The target is a glutaredoxin from an Acidobacteriota bacterium.

Target sequence: MSSELKQQVEDLIVNNPVHVFMKGTPEWPQCGFSKATCDALRSIDVQFTATNVLEDLDDYRATLLDVAAWPTIPQVFIGGDFVGGCDIVLEMLRNGELEEKIGALTEE

Starting binder sequence: SKEELIERVLREIEREAEEKGYDVEEPMELLRKAAKILLRRAEENPEITEEEIEEYLRRVMKDLLKEFLGVDLNQ

Predicted structure:
């Protein structure tokens, strides 16, 4: 894990209202979990940014583990907060919490 | 203690997965790293309960098995 990568990850989290670290891209996901995460966000018409971690997967995994205490990909950050991976995001979609978390971004 | 709980939960998780025949060496390595960070957070925030700690570790392991081995333990 490099300090430059950690700073880049933290900057992405802070500077983007909804950011997804994923395998592949939203247009060409390389993992079913990454695809399902993007689909969940699209189902409620959320615009989001994404980082394809496959270029440096081991370094991204170690960095994100340090930042979020979560070792798997994908990882979703909303308003600077780690909210979860695929399963948690799908749970939040089903119970309405995903929409609530997104809606909270516009109340500031 | 929360450290003793975490050690017990990690051992249970590893045993359960090995009984099902999974090669869990790499998933367990990552789970132990996550557990160290979780312990530090729980020491800084005593409101985090033992039940929450166990649930967190089990969710992490479920995801690790899916990502590394393609296994869905319950669906």
């Amino acid at each position: 894990m490099s300090s430059e990568l950690k700073q880049q990850v933290e900057d992405l989290i802070v500077n983007n209202p909804v950011h997804v670290f994923m395998k592949g891209t939203p247009e060409w996901p390389q993992c079913g979990f990454s695809k399902a995460t993007c689909d969940a966000l699209r189902s409620i018409d959320v615009q989001f940014t994404a980082t394809n971690v496959l270029e440096d997967l081991d370094d991204y995994r170690a960095t994100l583990l340090d930042v979020a205490a979560w070792p798997t990909i994908p990882q979703v950050f909303i308003g600077g907060d780690f909210v979860g991976g695929c399963d948690i995001v799908l749970e939040m979609l089903r119970n309405g919490e995903l929409e609530e978390k997104i809606g909270a971004l516009t109340e500031e | 203690s929360k450290e003793e709980l975490i050690e017990r939960v990690l051992r249970e998780i590893e045993r359960e997965a090995e009984e099902k025949g999974y090669d869990v060496e790499e998933p367990m390595e990552l789970l132990r790293k996550a557990a160290k960070i979780l312990l530090r957070r729980a020491e800084e925030n005593p409101e985090i309960t033992e039940e929450e700690i166990e649930e967190y570790l089990r969710r992490v392991m479920k995801d690790l098995l899916k990502e590394f081995l393609g296994v869905d333990l319950n669906q």

All structures and outcomes are computed, with binding changes judged by a prediction model's score and not by experiment.

A34V+L64A+F68M is inferior to the starting sequence by the score, and the model cannot place it reliably. In the parent, A34 on helix 2 grazes target L65, A69 and P71, while on helix 3 L64 packs against target P71 and T72, and F68 against target R61. Crowding at 34 or lost nonpolar surface at 64 and 68 could be responsible.

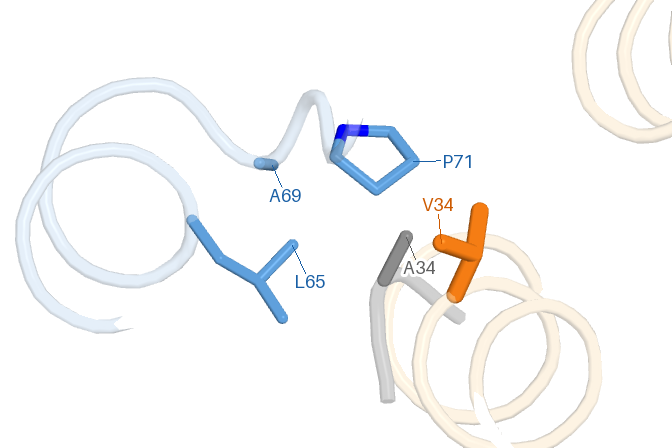
A34V beside target L65, A69 and P71, with the old side chain gray, the new one orange and target residues blue. In every panel, a dashed line is a polar contact in that particular model; a bond that most other predictions lack is treated as absent in the text.

K33R+E67L is computed to be strongly unfavorable, with no dependable pose. The parent's K33 rests on target L65, and its E67 forms salt bridges with target K23 and R61 and a hydrogen bond to the target's I73 backbone. Leucine can make none of these polar contacts, making E67L the likelier cause.

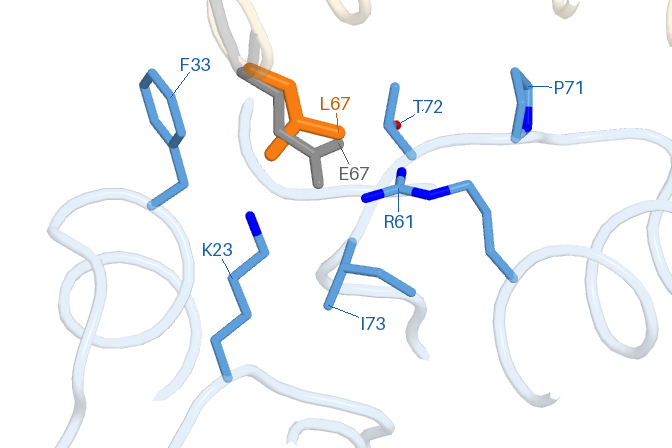
E67L overlaid on the parent's pose, near target K23, R61 and I73.

L30F+L64F is far inferior by the score, and its placement is uncertain. The parent's L30 lies against target R61, and its L64 against target P71 and T72. Both substitutions remain hydrophobic, so the size or shape of the rings may be the problem.

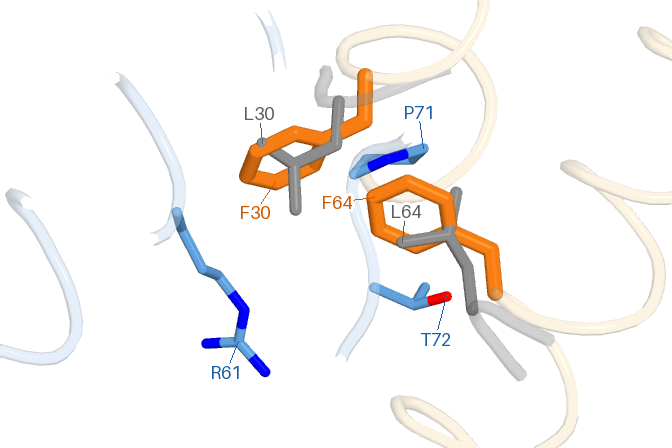
L64F and L30F with target R61, P71 and T72.

R41F+K62V+E67T is computed to be very unfavorable and yields no trustworthy complex. Phenylalanine cannot reproduce the hydrogen bond from binder R41, on helix 2, to the target's V67 backbone, and threonine lacks the charge of E67. Binder K62 only brushes target D87, so its loss probably matters less.

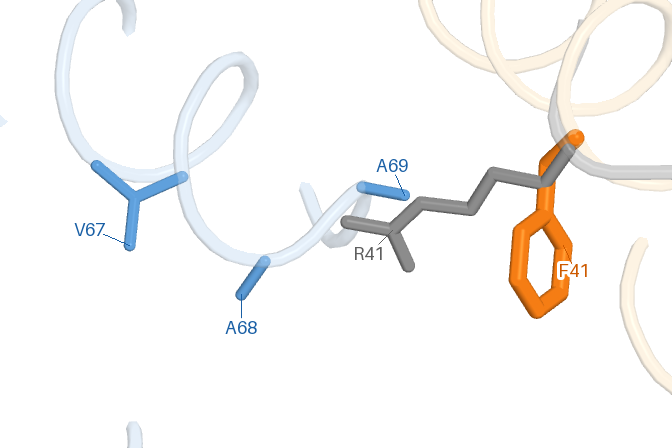
R41F overlaid on the parent's pose, beside target V67, A68 and A69.

A34R+E67D also proves far inferior by the score, with its position unresolved. Aspartate keeps the charge but may be too short to bridge target K23 and R61. Arginine could equally be at fault, bringing bulk and charge close to the target's nonpolar L65, A69 and P71.

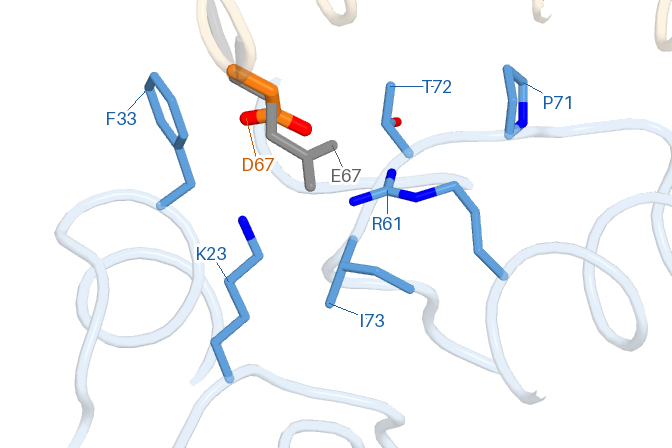
E67D overlaid on the parent's pose, near target K23, R61 and I73.

E18R+L38Y+D63H is computed to be favorable and becomes the parent sequence. Binder D63, on helix 3, hydrogen-bonds to target T72 but sits near the like charge of target D87. Histidine removes that charge and packs on target W70 and T72, a plausible source of the gain. Binder R59 also settles against W70, while K33 loosens from target L65. Positions 18 and 38 make no consistent target contact, though indirect effects remain possible.

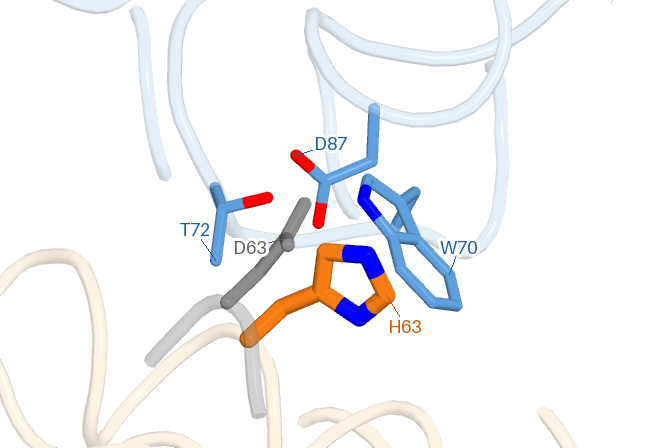
D63H with target W70, T72 and D87.

K33R+L64Y is far inferior to the new parent by the score and has no reliable pose. Binder K33 now only skims target L65, whereas L64 still packs on target P71 and T72. Together with the L64F variant, this suggests little room for a ring at 64.

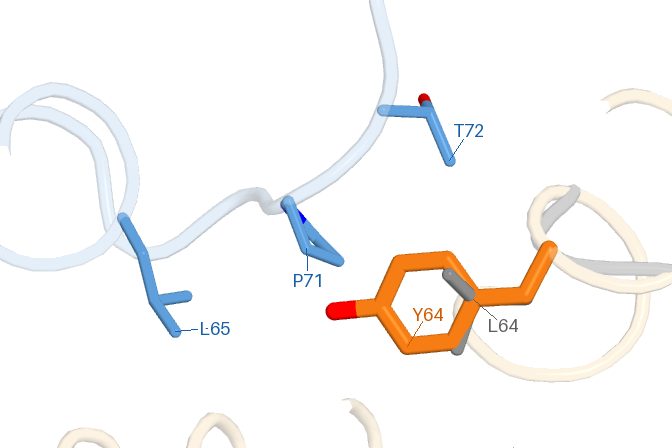
L64Y overlaid on the parent's pose, near target L65, P71 and T72.

L30S+V60Y+H63N is computed to be highly unfavorable, leaving the binder's position in doubt. Serine offers little surface to target R61, and asparagine gives up the ring that meets target W70 and T72. Tyrosine may overfill the space where V60, on helix 3, touches target W70 and P71.

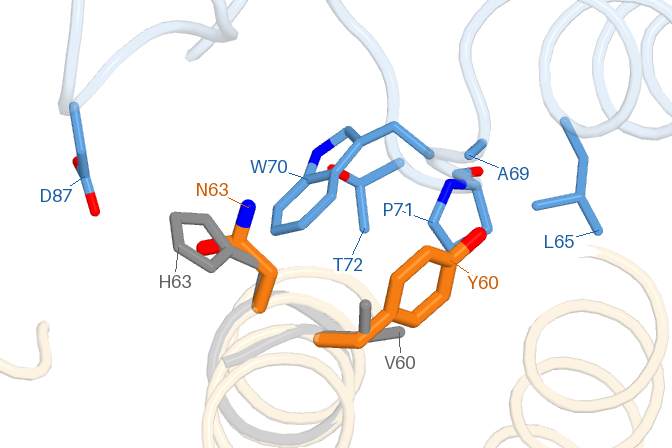
V60Y and H63N overlaid on the parent's pose, near target W70, P71, T72 and D87.

R41I+Y56H is markedly inferior by the score and cannot be placed with confidence. In the parent, R41 and helix 3's Y56 hydrogen-bond to the backbone of target V67 and A69, respectively, and pack on target A69 and W70. Isoleucine has no side-chain donor and histidine is shorter than tyrosine, so both attachments may suffer.

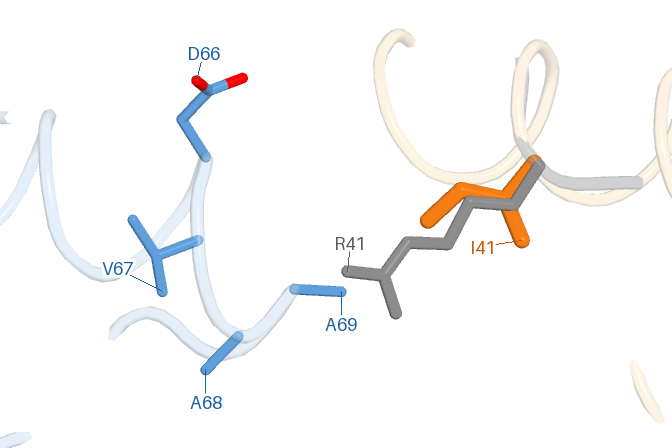
R41I overlaid on the parent's pose, beside target V67, A68 and A69.

V60A+L64I is computed to be favorable, and both substitutions enter the parent sequence. Binder A60 still touches target W70 and P71, and I64 still touches target P71 and T72. Binder L30 and A34 now pack on P71 too, suggesting that the smaller and reshaped side chains let the two helices fit more closely around this proline.

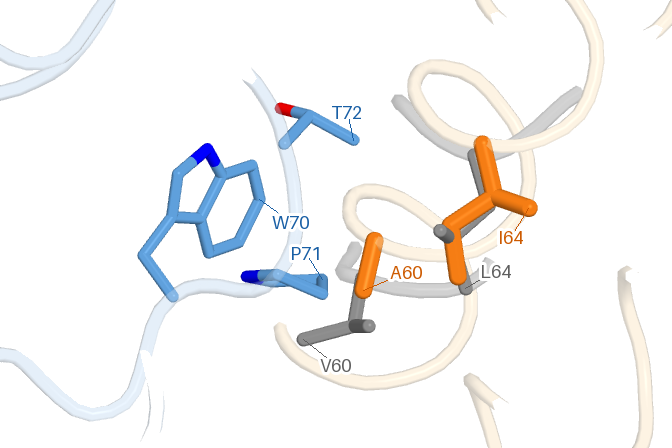
V60A and L64I with target W70, P71 and T72.

A60V+H63D+Q75N is inferior by the score. The parent's H63 has by now acquired a hydrogen bond to target D87. Aspartate instead hydrogen-bonds to target W70 and T72 and restores the like-charge pairing. Binder V60 keeps alanine's partners, and the terminal position 75 makes no lasting contact. Binder L30, A34 and R59 lose packing on target R61, L65 and W70, respectively. New salt bridges to target D87 and E91 and a backbone hydrogen bond to target A68 apparently fail to compensate.

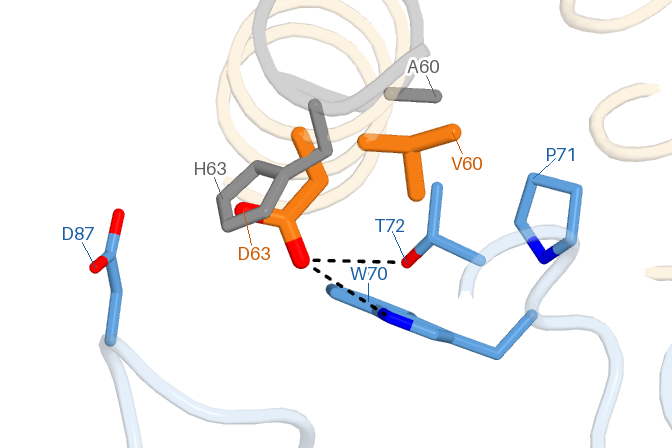
H63D and A60V with target W70, P71, T72 and D87.

L30W+Y56H+F68I is computed to be strongly unfavorable, and the binder shifts. Its W30 keeps target R61 but loses P71, I68 leaves R61, and A34 and R41 also shed packing contacts. Binder H56 preserves tyrosine's contacts with target A69 and W70, which points tentatively to positions 30 and 68.

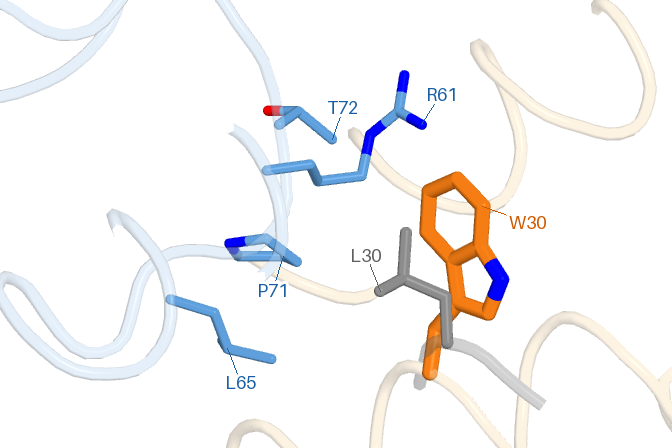
L30W with target R61, L65, P71 and T72.

L30F+R59F is far inferior by the score, with no credible placement. The parent's L30 fits against target R61 and P71, and its R59 lies on target W70. An aromatic residue at 30 again accompanies a large loss, suggesting a size limit, although R59F may contribute.

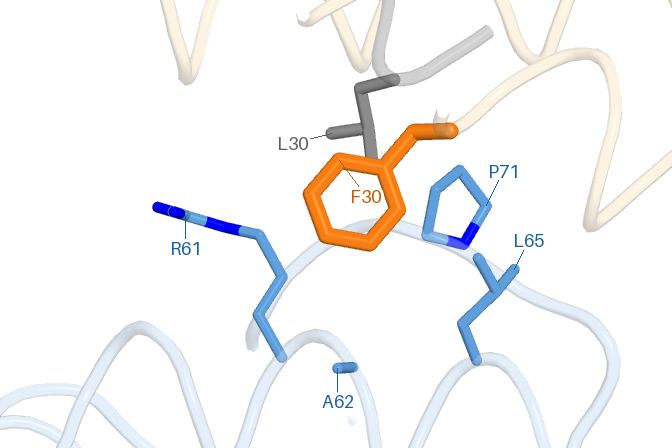
L30F with target R61, A62, L65 and P71.

L65I+K66M, both on helix 3, is superior by the score and is carried forward as the parent sequence. Binder position 65 has no persistent target contact before or after, and M66 packs on target F33 as lysine did. An uncharged, flexible side chain may suit that aromatic ring better, but the unchanged contacts do not explain the gain.

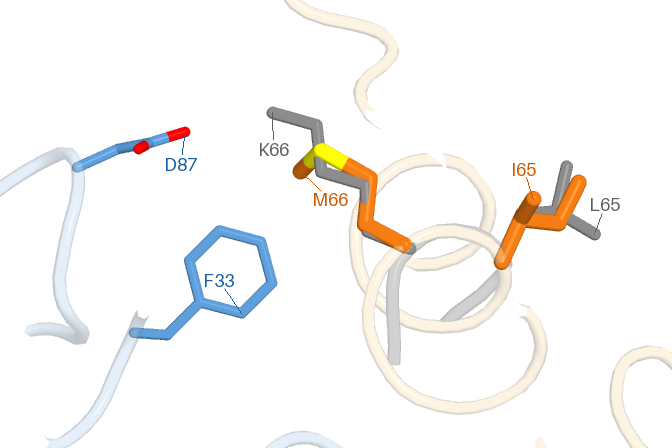
K66M and L65I with target F33 and D87.

Y56W+E67M is computed to be very unfavorable, and the binding pose moves. Binder W56 packs on target A69 and W70 but loses the backbone hydrogen bond. Binder M67 merely rests on target R61, giving up both salt bridges and the bond to target I73. Binder L30, A34 and I64 also lose contacts, though R59 gains a salt bridge to target E91. Packing seems a poor replacement for these polar anchors.

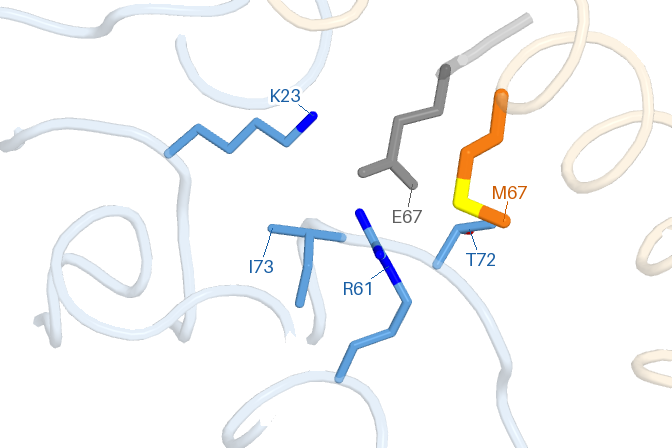
E67M with target K23, R61, T72 and I73.

L30Q+A34W+M66L is far inferior by the score and lacks a convincing pose. Glutamine puts a polar group by target R61 and P71, and leucine changes the shape presented to target F33. Tryptophan probably cannot fit where binder A34 meets target L65 and P71, consistent with the other enlargements at 34.

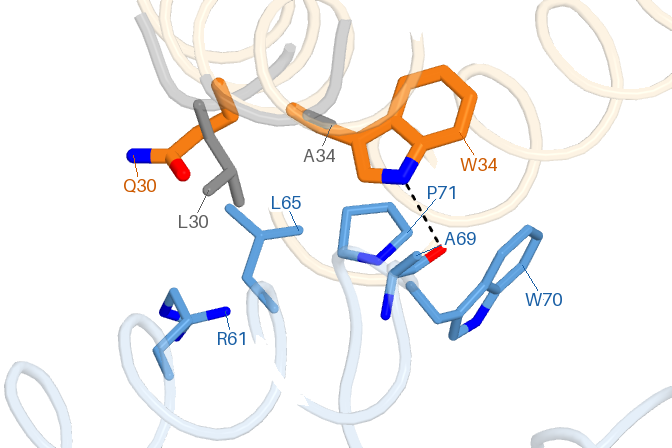
A34W and L30Q with target R61, L65, A69, W70 and P71.

I37L+H63S is computed to be unfavorable. On helix 2, L37 keeps target L65 but loses A69. Binder S63 retains only target T72, giving up W70 and the hydrogen bond to D87. Binder R59 trades target W70 for a salt bridge with E91, and R41 gains packing on target A68. Reduced coverage of A69 and W70 may account for the decline.

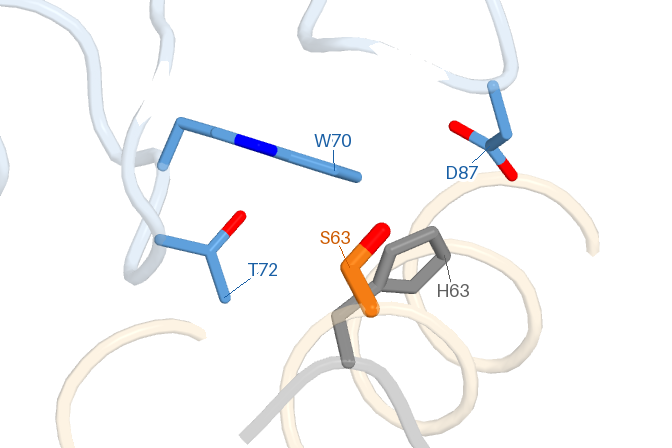
H63S with target W70, T72 and D87.

The best design carries E18R+L38Y+V60A+H63+I64 alongside the later helix 3 changes, making its full set of substitutions E18R+L38Y+V60A+D63H+L64I+L65I+K66M. It is far superior to the start by the score, with a confidently predicted interface.

Final binder sequence: SKEELIERVLREIEREAREKGYDVEEPMELLRKAAKIYLRRAEENPEITEEEIEEYLRRAMKHIIMEFLGVDLNQ

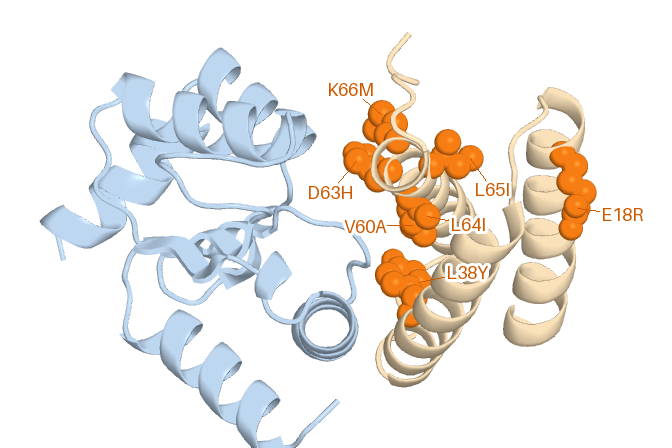
The final complex, with the target pale blue, the binder pale orange and side chains that differ from the start as orange spheres.

Because every variant combines substitutions, the preferences at individual positions are inferences. The predictions favor compact nonpolar side chains around target L65 and the A69–T72 loop: binder L30, A34, I37, A60 and I64. They favor glutamate at binder 67, reaching target K23, R61 and the I73 backbone, and long hydrogen-bond donors, R41 and Y56, reaching the backbone of target V67 and A69. Histidine suits binder 63, where it can cover target W70 and T72 and bond to D87. Binder R59 on target W70, M66 on target F33 and F68 on target R61 complete the preferred surface.

The predictions argue against aromatic rings at binder 30, 60 and 64, polar residues at 30, anything larger than alanine at 34, and a negative charge at 63 beside target D87. They also disfavor shortening or neutralizing binder E67 and giving up the hydrogen bonds from R41 and Y56.